Reading a nanobody interface on a metallo-hydrolase

The surface under study belongs to an MBL fold metallo-hydrolase from Solirubrobacterales. It is built mostly of loops, with some helix and a little strand, and the binder, a nanobody of 121 residues, covers it with its three complementarity-determining regions (CDRs).

The target sequence is: MQTIADGVILLPLAPRFGLNAYLIDDTVLVDTGMPFHHGRIRRLLEGRRLDRIVLTHAHIDHAGTVAHTSADHGAEVLCGAADLADLAAGVSPPIRLGQPLNPVQRAIVRYRPIRAVELKDGAEVGGGFVAVATRGHTPGHMSLWRESDRVLIAGDALFGVSTRLRTGVFPPPKVDQPDPESCRRSIQRLAELRPEIIAFGHGPPLVLDAAHQLSALNAALR

The starting nanobody is: QVQLVESGGGLVQPGGSLRLSCAASGIDYDVIVTGWYRQAPGKQRELVARSINGEILEYADSVKGRFTISRDNDKSTVYLQMNSLKPEDTAVYYCNILEIDYIPRKITESWGQGTQVTVSS

Predicted starting complex, target first:
Amino acid sequence: MQTIADGVILLPLAPRFGLNAYLIDDTVLVDTGMPFHHGRIRRLLEGRRLDRIVLTHAHIDHAGTVAHTSADHGAEVLCGAADLADLAAGVSPPIRLGQPLNPVQRAIVRYRPIRAVELKDGAEVGGGFVAVATRGHTPGHMSLWRESDRVLIAGDALFGVSTRLRTGVFPPPKVDQPDPESCRRSIQRLAELRPEIIAFGHGPPLVLDAAHQLSALNAALR
Amino acid sequence: QVQLVESGGGLVQPGGSLRLSCAASGIDYDVIVTGWYRQAPGKQRELVARSINGEILEYADSVKGRFTISRDNDKSTVYLQMNSLKPEDTAVYYCNILEIDYIPRKITESWGQGTQVTVSS
Repeated sequence: MQTIADGVILLPLAPRFGLNAYLIDDTVLVDTGMPFHHGRIRRLLEGRRLDRIVLTHAHIDHAGTVAHTSADHGAEVLCGAADLADLAAGVSPPIRLGQPLNPVQRAIVRYRPIRAVELKDGAEVGGGFVAVATRGHTPGHMSLWRESDRVLIAGDALFGVSTRLRTGVFPPPKVDQPDPESCRRSIQRLAELRPEIIAFGHGPPLVLDAAHQLSALNAALR
Repeated sequence: QVQLVESGGGLVQPGGSLRLSCAASGIDYDVIVTGWYRQAPGKQRELVARSINGEILEYADSVKGRFTISRDNDKSTVYLQMNSLKPEDTAVYYCNILEIDYIPRKITESWGQGTQVTVSS
């Protein structure tokens, strides 16, 4: 566990910041890992009671334990509107391959379903954070923004590590951009916030020159 | 590199039981699939049992109700409990693990060396 800003704790779920969740004010969980991370999340949350779970998006590596973790705490689940159907089906968007999925492909796209409440752009989620719509990686992707200390929890709208394992701030890998123009517009929106700290779904938090690095990335994508 | 070492094979009479173990070392990433395969002489390797995401258990029809896959996460060990063994279960049994890395999103497959199971009078 690592405190990255006031009331914000990074929960590492995989080695080398391969997959992250976040805890806000000990009561709001942001993302829930893979299905097999339920035990790890339970241990990381020992002694805490969640009011709310906020999903950045419905991919299995972020929503994987949401049904179990919500049940453990009686916590309300929030997610962007365009991802709600995938949560209710327990399936990662998108999965259209034109042929039947093999057992491994089924495992990496399906999780226990849950009905979540719509998280709207601009909605307050706790700890001074508001939701910011950042569609593209998924249709309903949401980031969380706290203006007072300029902390961005980006989800997968931005990556803190490249496909060549360099740390920094990067777009989602090309294979993870089903709507590249929306991904680019979302990055532009986030760059305009000029965050002091960027926390990612994948990669270590960026705490040094974050606004400048994100601005440079945005300029390079034009 | 993942190293998988199978043990617990041997000679057993029809109707007997064996417990196969697969000790894993060098795991760097999350394990999403654990499985057992077998290969009889002159035949192709076939799936026996697998556990997907720790939630989905799949068995070959020929072993359903007789074999059980399980795992000890604390010891990084995968098991296959084999009951009511038949001569047609005679084969080399292989352990298999799939790991997932999230950046880049990549699945890495690893196999053990195999352990012989012989079911004969």

Numbering runs sequentially along each chain and follows no antibody scheme. Every structure and every effect on binding described here comes from computation, not experiment. Each candidate is made from the working design, the best so far, and compared with it. Mutations are always in the binder.

1. Introducing aspartate in place of Glu58 is predicted to leave binding intact. This CDR2 residue has no lasting contact with the target before or after. The mutation keeps the negative charge and shortens the side chain by one carbon, which probably changes little that the target can sense. The starting nanobody remains the working design.

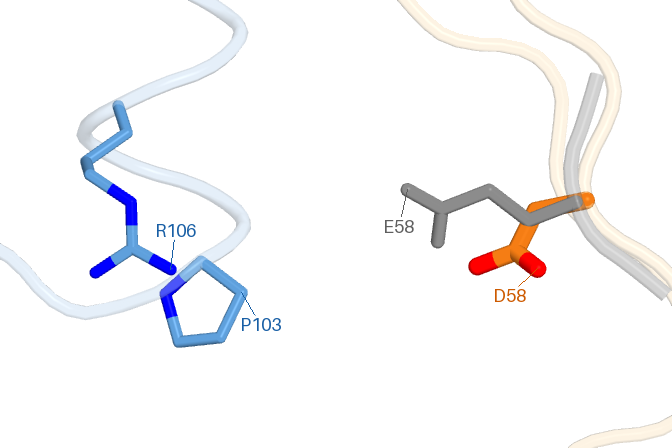
Aspartate in place of Glu58 near the target's Pro103 and Arg106, with the old side chain gray, the new one orange and target residues blue. Only one of the repeated predictions is pictured each time, with dashes for its possible hydrogen bonds; the description keeps to bonds found in a majority of the models.

2. Think of tyrosine in place of Asn53, with glutamate in place of Arg105, as a neutral pair for predicted binding. In CDR2, Asn53 rests on the target's Pro35, whereas the tyrosine spreads over Met34, Pro35, Phe36, Ile60 and Ile108 and hydrogen bonds to the Ile108 backbone. In CDR3, Arg105 forms a salt bridge with the target's Asp61, whereas the glutamate brings negative charge close to both Asp61 and Asp176. The binder's Ile100 and Pro104 also gain packing. Added burial may offset the repulsion, though the two effects cannot be separated. Neither mutation is kept.

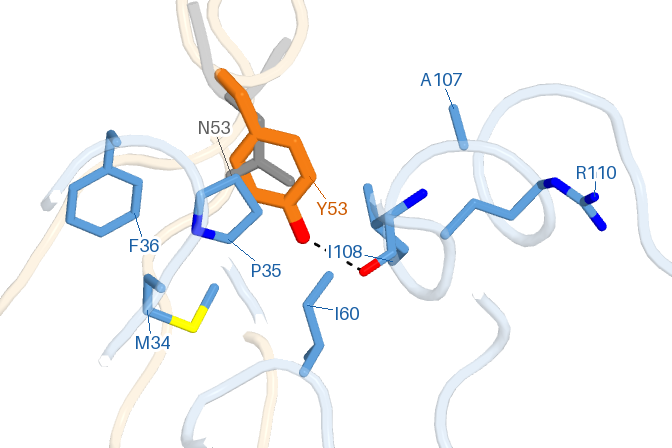
Tyrosine in place of Asn53, with target residues including Met34, Pro35, Phe36, Ile60 and Ile108.

3. Within the binder, leucine in place of Ile103 and tryptophan in place of Pro104 together decrease predicted affinity. Both sit in CDR3, where Ile103 lies against the target's Val161 and His202, and Pro104 grazes Thr163 and Leu165. The candidate cannot be placed reliably on the target, so its contacts are unknown. Shifting a side-chain branch while removing proline's backbone restraint might reshape the loop. The pair is dropped.

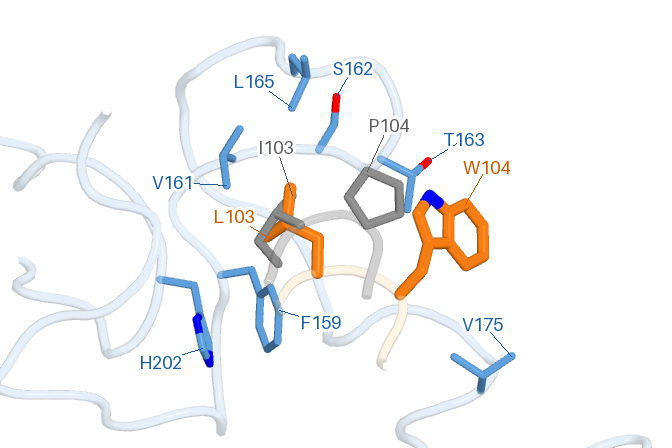
Leucine in place of Ile103 and tryptophan in place of Pro104, with target residues including Val161, Thr163, Leu165 and His202.

4. The predicted affinity conferred by valine in place of Glu55 roughly equals that of the working design. This CDR2 glutamate only brushes the target's Pro35 and His68, and the valine only brushes Pro35. Elsewhere, the binder's Asp28 gains a backbone hydrogen bond to the target's Arg16. So peripheral a position seems to accept either a charged or a nonpolar side chain, and the working design stands.

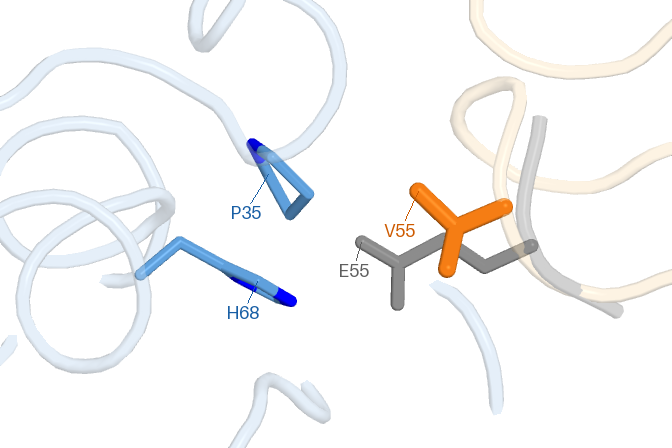
Valine in place of Glu55, with the target's Pro35 and His68.

5. Introducing methionine in place of Asp30 and phenylalanine in place of Ile52 is expected to lower binding. Asp30, in CDR1, leans on the target's Phe36 and hydrogen bonds to His37, while Ile52, in CDR2, meets Ala107. The model finds no dependable arrangement for the new complex. Methionine is a poor substitute for a hydrogen-bonding carboxylate, and phenylalanine may crowd a space that suits isoleucine. Either could be responsible, and both are discarded.

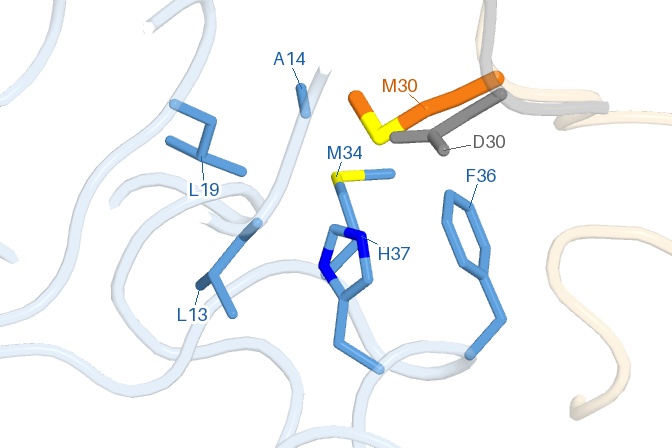
Methionine in place of Asp30, with target residues including Met34, Phe36 and His37.

6. Think of phenylalanine in place of Val31, with tyrosine in place of Pro104, as making no real difference to modelled binding. Position 31, in CDR1, skims the target's Phe36 with either side chain. The tyrosine goes further than the proline, settling on the target's Thr163 and Leu165 and hydrogen bonding to the Thr163 backbone. The binder's Asp74 also forms a salt bridge with the target's Arg43, and its Arg105 reaches Asp176. These additions bring no net advantage, for reasons the contacts do not reveal, and the pair is not retained. Position 104 can evidently hold an aromatic ring, so losing proline is unlikely by itself to explain candidate 3.

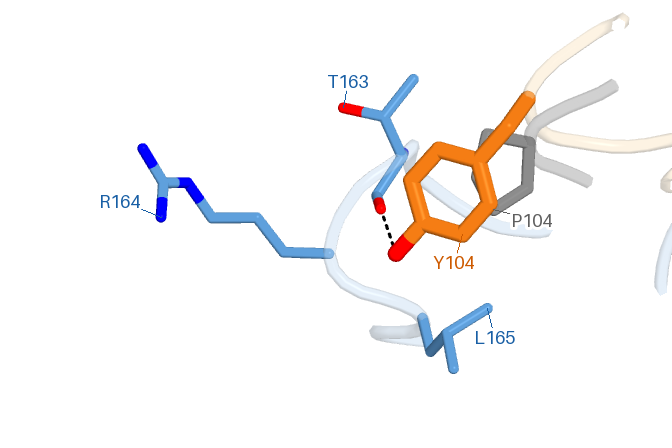
Tyrosine in place of Pro104, with the target's Thr163, Arg164 and Leu165.

7. Within the binder, alanine in place of Asn53 and valine in place of Ile103 together increase predicted affinity. The alanine leaves the target's Pro35 and lightly touches Phe36 and Ala107. The valine keeps the target's Val161 and His202 and adds Phe159. The binder's Pro104 now lies on the target's Pro173, although Ile52 loses its packing on Ala107. Valine retains isoleucine's branch next to the backbone with one carbon fewer, which may let CDR3 sit more snugly. The credit belongs to the pair, and this candidate becomes the working design.

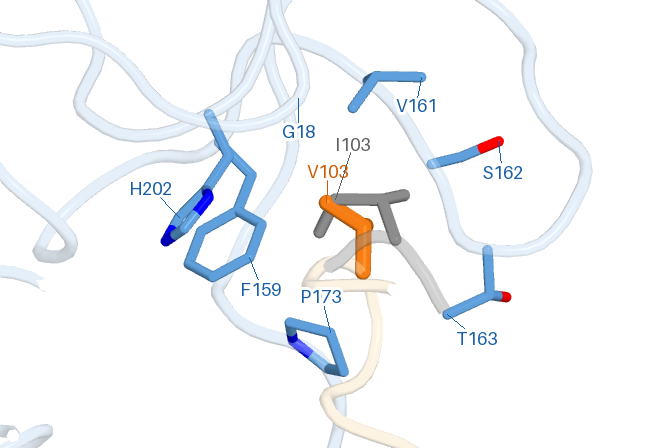
Valine in place of Ile103, with target residues including Phe159, Val161, Pro173 and His202.

8. The predicted affinity conferred by leucine in place of Ile100 and methionine in place of Arg105 exceeds that of the working design. In CDR3, Ile100 hardly reaches the target's Met34, Phe36 and Ile108, while leucine, branched farther from the backbone, fits against all of them. Methionine gives up the salt bridge to the target's Asp61 but still lies against that residue. A salt bridge must repay the cost of stripping water from its charges, so this one may be worth less than it looks, or the leucine may outweigh its loss. Both mutations are carried forward.

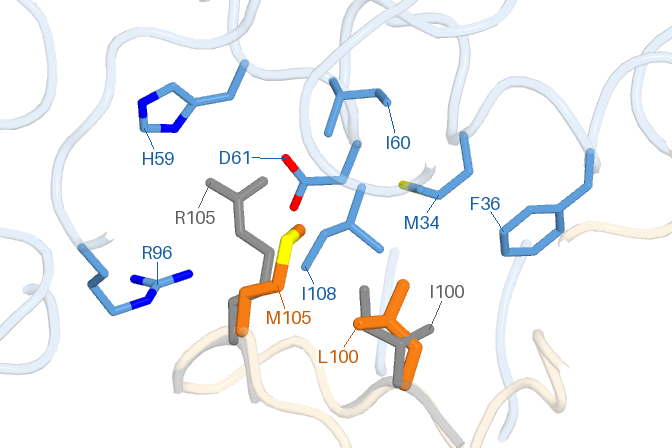
Methionine in place of Arg105 and leucine in place of Ile100, with target residues including Met34, Phe36, Asp61 and Ile108.

9. Introducing glycine in place of Tyr102 and alanine in place of Val103 is predicted to lower binding sharply. In the working design, Tyr102 of CDR3 contacts the target's Ala14, Leu19, Met34, Asp61 and His202, and its neighbor Val103 contacts Phe159, Val161, Thr163 and His202. With both cut back, the binder has no trustworthy placement. The likely cause is the loss of so much buried surface, perhaps with added floppiness from glycine. The working design is unchanged.

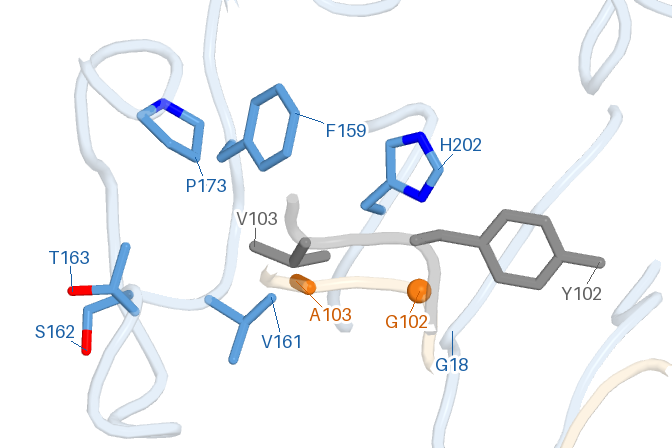
Glycine in place of Tyr102 and alanine in place of Val103, with target residues including Phe159, Val161, Thr163 and His202.

10. Think of leucine in place of Ile32 as an upgrade to predicted binding. By this stage the CDR1 isoleucine rests only on the target's Phe36. Leucine holds that contact and also reaches Ile108, restoring a contact that position 32 has in the starting nanobody. The two side chains are isomers, so the gain probably reflects shape, with leucine better able to span this nonpolar patch. It joins the working design.

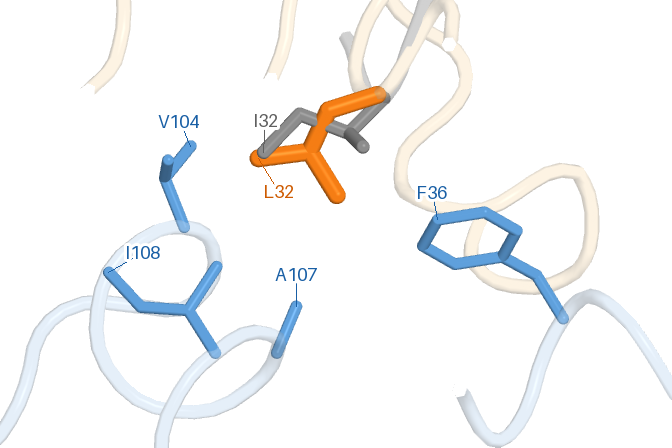
Leucine in place of Ile32, with the target's Phe36, Val104, Ala107 and Ile108.

11. Within the binder, serine in place of Arg50 and glycine in place of Ala53 together greatly decrease predicted affinity. Arg50, in CDR2, just touches the target's Pro103 and Val104, and serine makes no persistent contact. Ala53 by now sits on the target's Phe36, which glycine scarcely meets. The losses spread: the binder's Ile52 and Glu58 come off the target's Pro103, and Leu100 comes off Ile108. A new salt bridge from the binder's Asp30 to the target's Arg40 and new packing of Met105 on Ile95 do not compensate. This pattern suggests that the binder shifts on the surface. Neither mutation is kept.

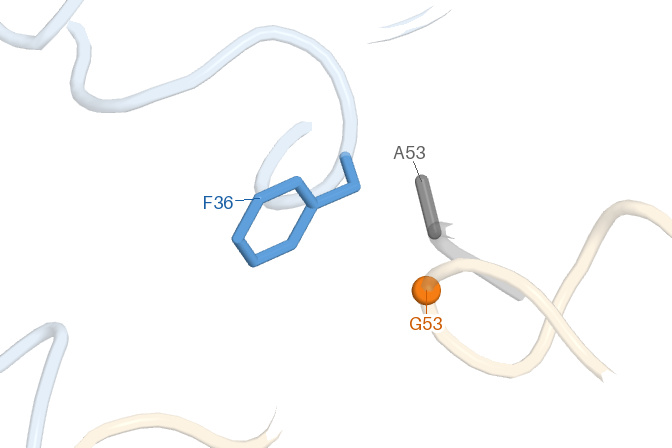
Glycine in place of Ala53, with the target's Phe36.

12. The predicted affinity conferred by glutamine in place of Asp28 and phenylalanine in place of Arg50 trails that of the working design by a wide margin. Asp28, in CDR1, lies against the target's Arg16 and forms a salt bridge with it, whereas uncharged glutamine only grazes Pro15 and Arg16. Phenylalanine loses the arginine's light touch on the target's Pro103 and Val104, and the binder's Glu58 again leaves Pro103. The broken charge pair is a plausible cause, but Arg50 may also help hold CDR2 in position. The pair is set aside.

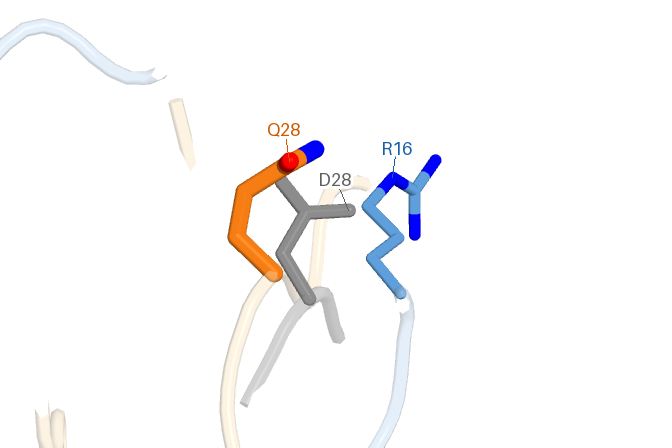
Glutamine in place of Asp28, with the target's Arg16.

13. Introducing phenylalanine in place of Arg50 and isoleucine in place of Tyr102 is expected to lower binding severely. The complex is too uncertain to show new contacts. Isoleucine is nonpolar but lacks the flat ring and reach with which tyrosine spans the target's Ala14, Leu19, Met34, Asp61 and His202. Arg50, at the fringe of the target's Pro103 and Val104, is missing here as in candidates 11 and 12, which casts suspicion on that loss without isolating it. The working design stays.

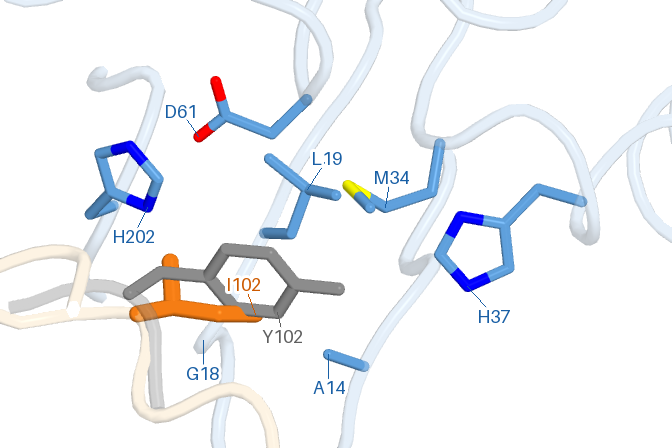
Isoleucine in place of Tyr102, with target residues including Ala14, Leu19, Met34, Asp61 and His202.

14. Think of threonine in place of Tyr29 as a step up in predicted binding. This CDR1 tyrosine makes only glancing contact with the target's Pro15 and Leu165, and threonine with Pro15 alone. The contacts do not explain the gain, though a smaller side chain might ease the loop's fit between Asp28 and Asp30. The mutation is kept.

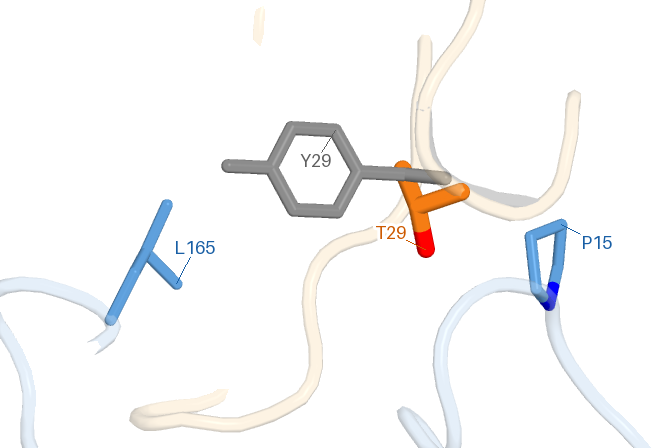
Threonine in place of Tyr29, with the target's Pro15 and Leu165.

Candidate 14 is the best design overall, with a confidently modelled interface and predicted binding far better than the starting nanobody's. It carries Thr29, Leu32, Ala53, Leu100, Val103 and Met105.

Its sequence is: QVQLVESGGGLVQPGGSLRLSCAASGIDTDVLVTGWYRQAPGKQRELVARSIAGEILEYADSVKGRFTISRDNDKSTVYLQMNSLKPEDTAVYYCNILELDYVPMKITESWGQGTQVTVSS

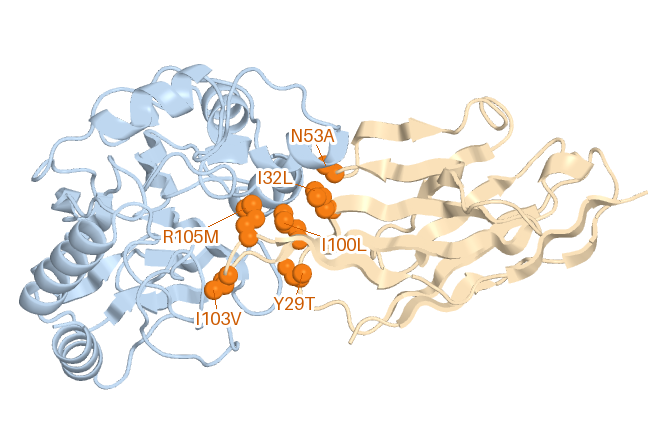
The final complex, with the target pale blue, the binder pale orange and the side chains that differ from the start as orange spheres.

For this target, the predictions favor well-shaped nonpolar side chains supported by a few polar contacts. The target's Met34, Phe36 and Ile108 form a patch served by the binder's Leu32 and Leu100, with small Ala53 alongside. In CDR3, the predictions favor a large aromatic at 102 reaching the target's Leu19 and His202, a compact valine at 103 against Phe159 and Val161, and uncharged methionine at 105 against Ile60 and Asp61. The binder's Val33, Ile52, Glu58 and Leu98 cover the target's helix at Pro103 and Val104. In CDR1, they favor aspartates at 28 and 30, facing the target's Arg16 and His37, with threonine between them.

The changes to avoid are replacing Tyr102, Arg50 or either aspartate, enlarging Ile52, and trimming Val103 or Ala53 further, although each of these warnings rests on paired mutations. Added bulk alone is no guide, since the larger rings at 31, 53 and 104 come with no predicted gain.